Client: Which surface of this Actinomycetaceae histidine kinase does my minibinder cover?

Target: MGLFSRPKPAEEAPLTPPISQERLIDLFKERGWHYFVDSDGDLGGTWDDDQFYFMLRGENKEILHIQSLWHLSVPMEKLEEARAFIREWHRTKLWPKAYHRINDEGVVRIFCENSIDWEHGATDAQINQQVSCALGTASEFYRELGAALGM

Starting binder: MTLEELIEKLRKLFEEFAKNPKKKEELKPYGVVSYKIGPDKGNGKKAVQIQLHEKWLDYVKTPEDEEKVNKLLEEIKEVAKEKGYNVKVFIYVN

Backbone model:
Amino acid sequence: MGLFSRPKPAEEAPLTPPISQERLIDLFKERGWHYFVDSDGDLGGTWDDDQFYFMLRGENKEILHIQSLWHLSVPMEKLEEARAFIREWHRTKLWPKAYHRINDEGVVRIFCENSIDWEHGATDAQINQQVSCALGTASEFYRELGAALGM
Amino acid sequence: MTLEELIEKLRKLFEEFAKNPKKKEELKPYGVVSYKIGPDKGNGKKAVQIQLHEKWLDYVKTPEDEEKVNKLLEEIKEVAKEKGYNVKVFIYVN
């Protein structure tokens, strides 16, 4: 024992443990959220009828990719109004990234997404903040888009 | 068989697994198998989205019953494929 011995620190989990689907599910359970796992193994849920996916991507599953789908379909005659709204949103807002796709039936669907690189891990608080931001900003985007389109 | 007929067979199969009155009361808040046709995430295709709460799986007791479900899901996948649809099963929790 040295002259200035200190108590040995207890073994601790890493300050920023790796992100994982199991951690996401644990956090969703702590909040009592209603969620699903799809048959591809992807985690998701529904907020305000909008479907959200919380996917892990990258070579080491280090990237949290949050994608959502607006519950309403946009008729083609409103496509240019939707594109204009999305363009102005990106000019004035930090989140989310929004885009459209046209399906094989000529129906326009609207999506939002956020991607966060957790190469060095994350705390539970950091993960919760990003999930809440994605939910809140996508919800705001869809609500304002619907108002802009008269839907 | 049509897609709608196959989904109805799947619903009835789960209802048969949970036939007694006690099981019916336990499952009442969770609904029965449903589906919709919707986007398949961001890939530009559509999916048959089969929606099932995990509590319905508690009543699939034997390997034989599991095989009945799997066989019917394969039939659904075959019909969906002819229409250009993927099939996803959403197992809901809470």

Consultant: It covers a set of strands and loops bearing the aromatic Tyr35, Phe36 and Tyr53 and the acidic Asp38, Asp40 and Asp42. The binder's third strand and tail pair with the target backbone from Tyr35 to Ser39. Every structure and binding effect discussed here is computed, not measured.

Client: What does V93K do in the first round?

Consultant: Binder Val93 rests against target Tyr35 and shares a backbone hydrogen bond with it. With lysine, the design is more likely to bind, by the model, and becomes the current lead. Lys93 keeps both contacts and also reaches target Val37, while binder Tyr92 and Asn94 engage Tyr35. The longer side chain probably seats the tail better.

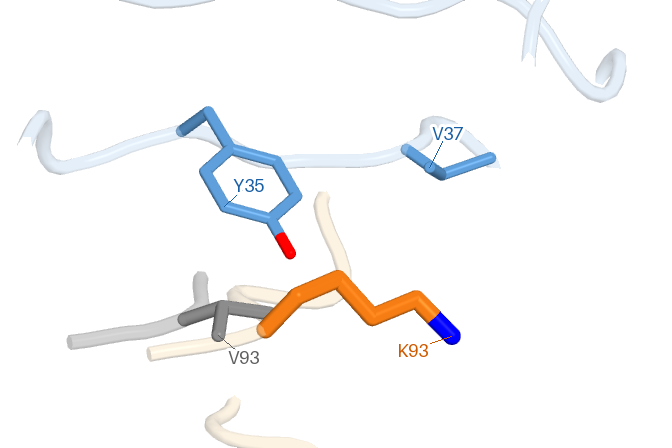
V93K, with the old side chain gray, the new one orange, and target Tyr35 and Val37 blue. Throughout, dashed lines are the polar contacts of just the one model drawn; the text follows the consensus of the predictions, so the two can differ.

Client: And K41L?

Consultant: Binder Lys41 forms salt bridges with target Asp38, Asp40 and Asp42 and lies against Tyr53. The model makes this mutant far less likely to bind. Leucine finds target Tyr53, Gln67, Ser68, Leu69 and Phe111, but that packing apparently cannot replace the charge pairing.

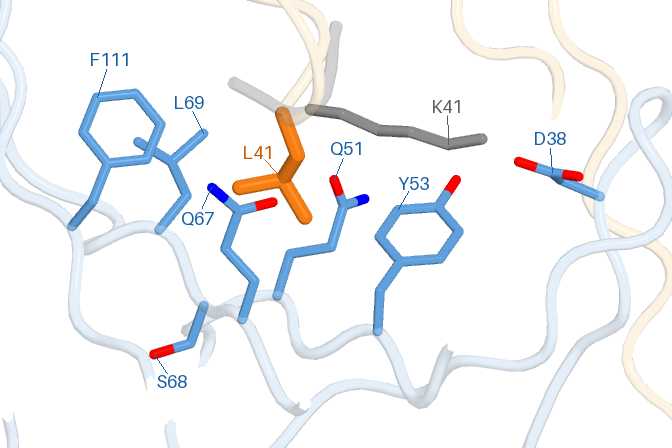
K41L among target Asp38, Tyr53, Gln67, Leu69 and Phe111.

Client: What about G42K, next door?

Consultant: Binder Gly42 hydrogen-bonds through its backbone to target Arg101. Binding is predicted to become far less likely. Lysine keeps that bond and adds salt bridges to target Asp40 and Asp42, so its contacts don't explain the drop. Perhaps the loop needs glycine's flexibility.

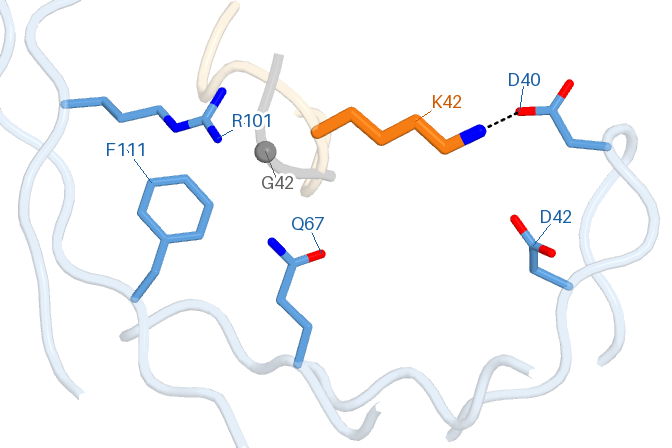
G42K near target Asp40, Asp42 and Arg101.

Client: How do K36R, V89I and F90I fare together?

Consultant: Binder Lys36 has no stable contact, Val89 pairs with target Ser39, and Phe90 lies against target Phe36, Asp38 and Gln51. By the model, the combination is more likely to bind, and it becomes the current lead. Arg36 grazes target Asp49 and Gln51, Ile89 keeps the pairing, and Ile90 retains Phe36 and Asp38. Isoleucine suits strands, which may help, but no single mutation can take the credit.

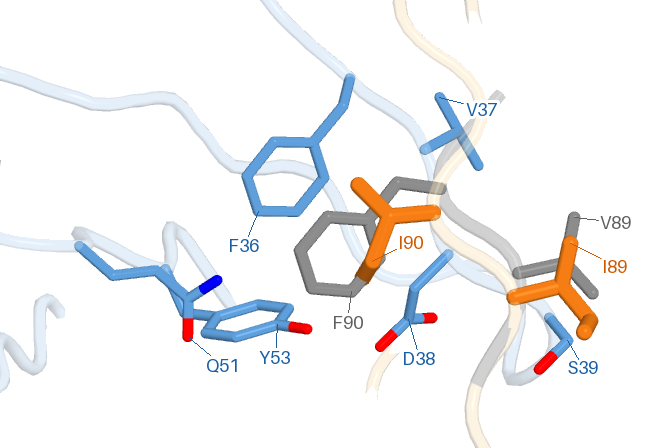
F90I and V89I beside target Phe36, Asp38 and Ser39.

Client: What happens with K41H, K93T and N94V?

Consultant: Binder Lys41 holds the target's aspartates, Lys93 covers target Tyr35 and Val37, and Asn94 brushes target His34. This variant is far less likely to bind, according to the model, which cannot place it reliably. Losing the salt bridges is a plausible cause, though the mutations aren't separated.

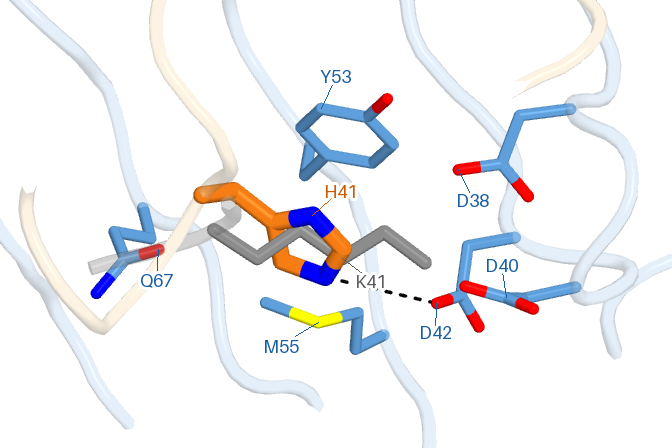
K41H with target Asp38, Asp40, Asp42 and Tyr53.

Client: And I90H?

Consultant: Binder Ile90 sits against target Phe36 and Asp38. Histidine leaves the design less likely to bind in the model. It touches the same residues, so the cost may lie in its greater polarity or weaker preference for strands.

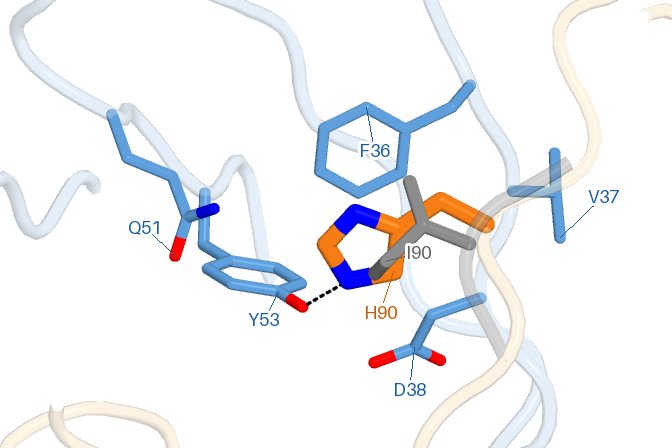
I90H facing target Phe36 and Asp38.

Client: What does P39Y do on the first strand?

Consultant: Binder Pro39 nestles against target Leu69, Arg109 and Phe111. The model rates binding far less likely. Tyrosine keeps only Arg109, suggesting that its large ring doesn't fit where the compact proline does.

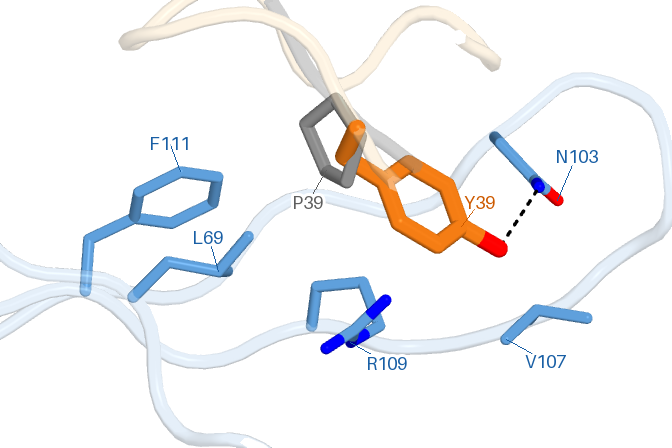
P39Y near target Leu69, Arg109 and Phe111.

Client: How about I89M?

Consultant: Binder Ile89 contacts target Ser39 through packing and backbone hydrogen bonds. The methionine version is more likely to bind, by the model, and is carried forward as the current lead. The contacts are unchanged and don't explain the gain.

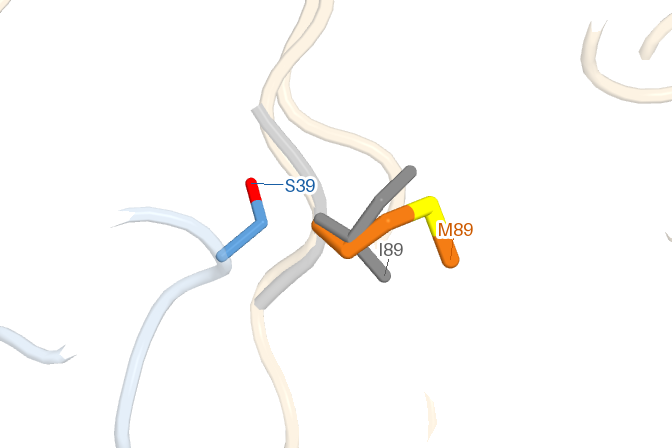
I89M beside target Ser39.

Client: And N94L, at the tip of the tail?

Consultant: Binder Asn94 only skims target His34 and Tyr35. With leucine, the design is predicted less likely to bind. It skims those and target Lys29, possibly leaving a greasy side chain mostly in water.

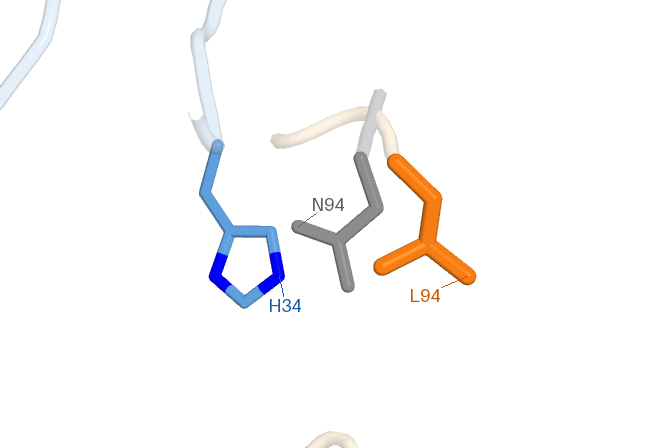
N94L near target His34.

Client: What comes of I37E?

Consultant: Binder Ile37 makes glancing contact with target Arg109. Binding becomes less likely, by the model. Glutamate is just as marginal and forms no salt bridge, so the binder may give up a good strand residue for nothing.

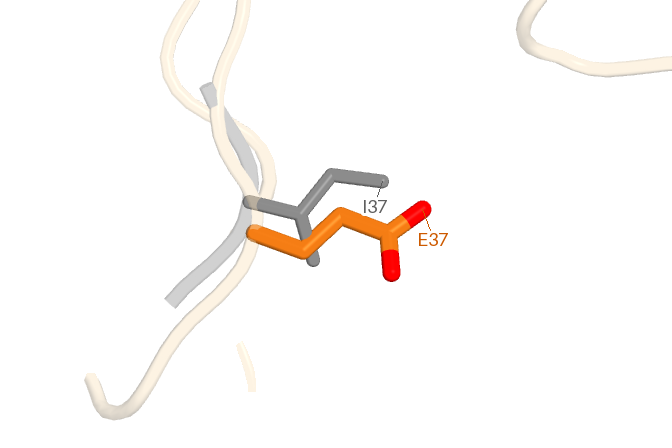
I37E, with no target residue close enough to be drawn.

Client: And I90E?

Consultant: Binder Ile90 still leans on target Phe36 and Asp38. The model finds the mutant far less likely to bind. Glutamate keeps Phe36 and hydrogen-bonds to target Gln51, but leaves Asp38, and binder Gln49 loses its own bond to Gln51. As with histidine, polarity seems unwelcome, and a negative charge near Asp38 probably adds to the cost.

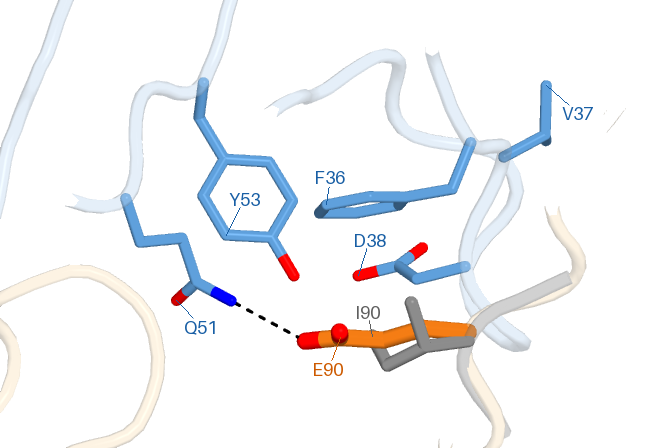
I90E among target Phe36, Asp38 and Gln51.

Client: What about the round combining K41N, M89I and Y92E?

Consultant: Binder Lys41 bridges the target's aspartates, Met89 pairs with target Ser39, and Tyr92 meets target Phe36 and hydrogen-bonds to Thr46. Together the mutations make binding far less likely in the model. The binder shifts, Asn41 and Glu92 make only faint contacts, and although Ile89 stays paired, binder Ile91 loses its backbone bond to target Val37. Lost anchoring at 41 and 92 may be responsible, but the blame can't be divided.

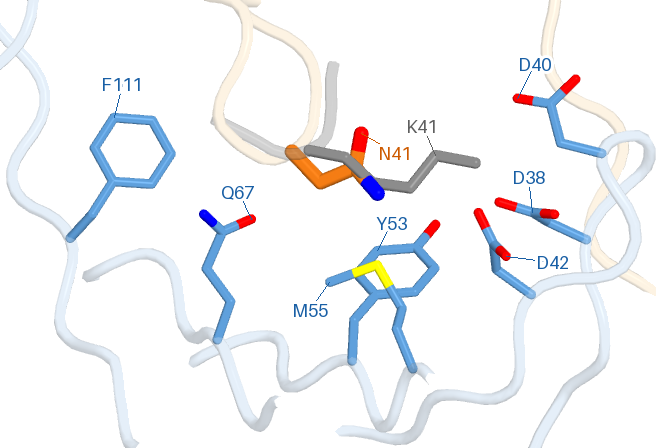
K41N with target Asp38, Asp40, Asp42, Met55 and Gln67.

Client: How does G42E do?

Consultant: The backbone of binder Gly42 now bonds to target Gln67 and Arg101. By the model, this design is less likely to bind. Glutamate holds no lasting contact, and binder Pro39 loses target Phe111. Since either charge does worse here, the loop probably prefers having no side chain.

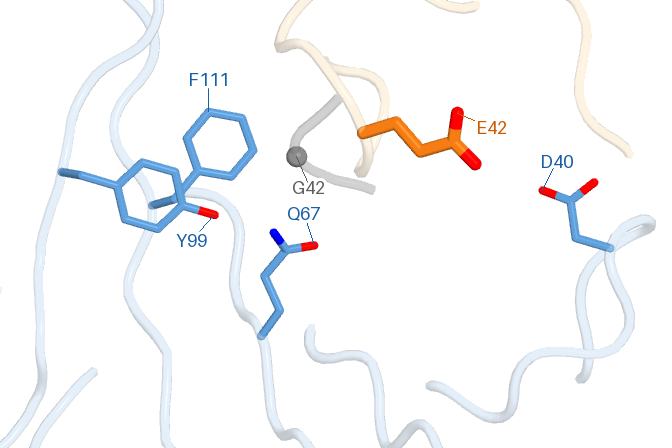
G42E near target Asp40, Gln67 and Phe111.

Client: And N94I?

Consultant: Binder Asn94 lightly touches target His34 and Tyr35. The isoleucine variant comes out far less likely to bind in the prediction. It has no persistent contact, yet so small a loss doesn't explain so large an effect. Like leucine, it may be too hydrophobic for this position.

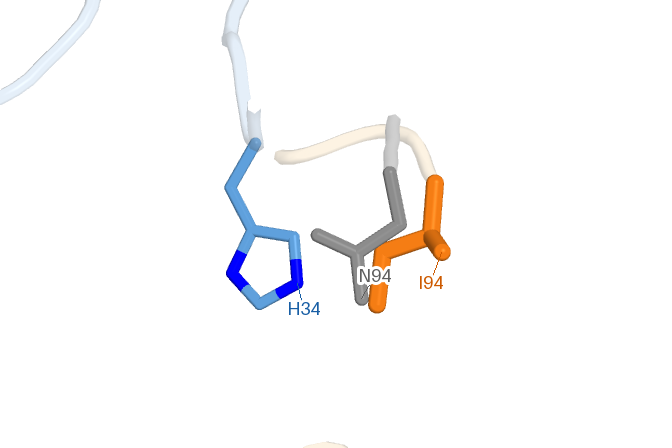
N94I near target His34.

Client: What does reverting with K93V do?

Consultant: Binder Lys93 pairs with target Tyr35 and lies across Tyr35 and Val37. The reversion makes the design far less likely to bind, by the model. Valine keeps Tyr35 but loses Val37, supporting the idea that reach matters. Binder Arg36 also comes near target Arg109, a possible repulsion.

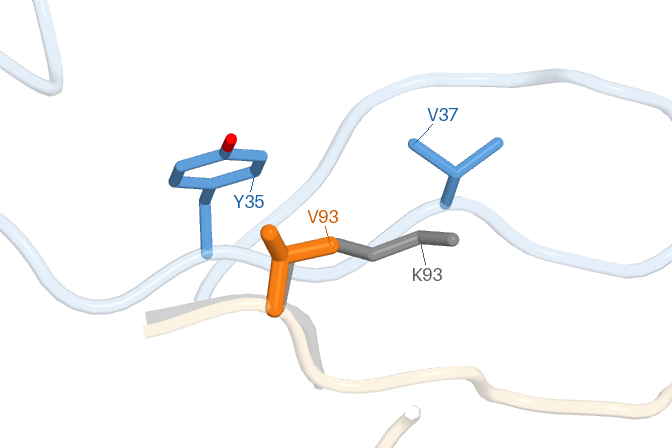
K93V beside target Tyr35 and Val37.

Client: And G44E?

Consultant: Binder Gly44 just grazes target Arg101. The model finds the mutant about as likely to bind, and the current lead stays. Glutamate also only grazes Arg101, so this loop position seems peripheral.

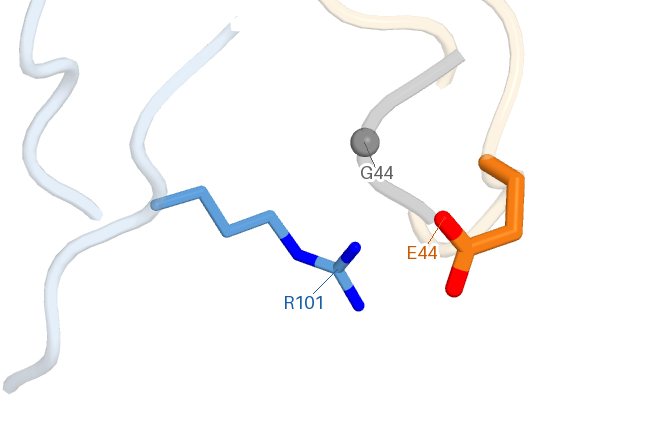
G44E near target Arg101.

Client: What happens with Y92G?

Consultant: Binder Tyr92 sets its ring against target Phe36 and hydrogen-bonds to Thr46. Binding is far less likely, by the model, and no dependable arrangement emerges. Glycine removes the ring and hydroxyl and may also loosen the pairing strand.

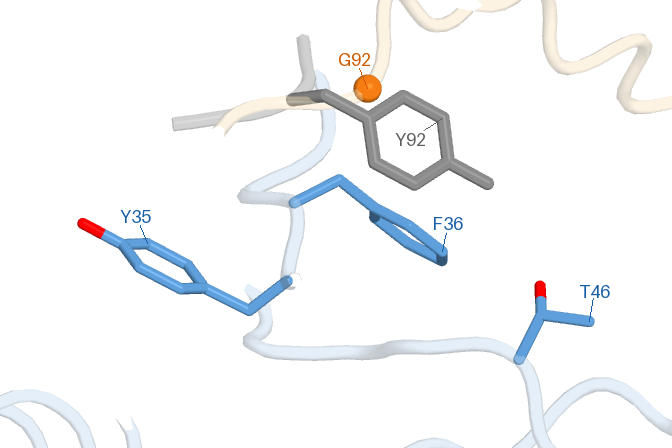
Y92G with target Tyr35, Phe36 and Thr46.

Client: And Q49I, on the second strand?

Consultant: Binder Gln49 hydrogen-bonds to target Gln51. The model judges this variant far less likely to bind. Isoleucine makes no stable contact, and binder Ile90 slips off target Asp38. The polar link probably helps hold the neighboring strand in place too.

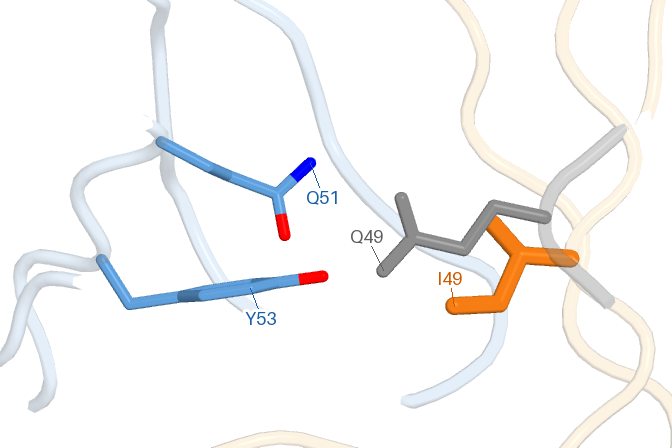
Q49I near target Gln51 and Tyr53.

Client: Which design is best overall?

Consultant: The one carrying K36R, V89M, F90I and V93K. By the model, it is far more likely to bind than the starting design, and its interface is confidently predicted.

Final binder: MTLEELIEKLRKLFEEFAKNPKKKEELKPYGVVSYRIGPDKGNGKKAVQIQLHEKWLDYVKTPEDEEKVNKLLEEIKEVAKEKGYNVKMIIYKN

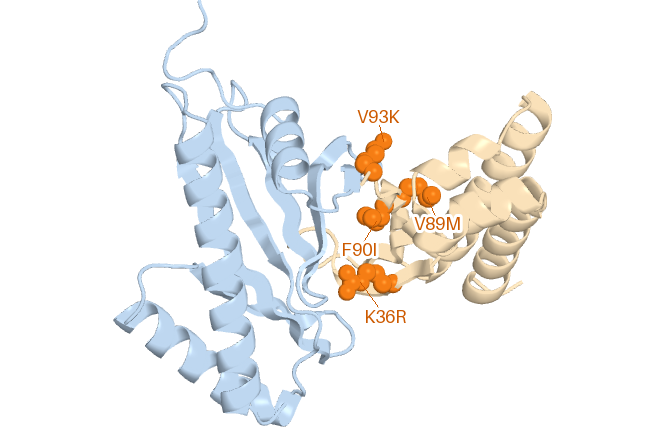
The whole final complex, with the target pale blue, the binder pale orange and side chains that differ from the start as orange spheres.

Client: So what does this target want from a binder?

Consultant: The predictions favor backbone pairing of binder positions 89, 91 and 93 with target Ser39, Val37 and Tyr35. Along that stretch they prefer methionine at 89, nonpolar isoleucine at 90, tyrosine at 92 against target Phe36, and a lysine at 93 that reaches Val37. Elsewhere on the binder they favor Lys41 facing the target's aspartates, compact Pro39, flexible Gly42, and Gln49 bonded to target Gln51.

They disfavor removing the charge at 41, bulk at 39, charged side chains at 42, glutamate at 37, polar residues at 90, stripping the ring from 92, and hydrophobic residues at 49 or 94.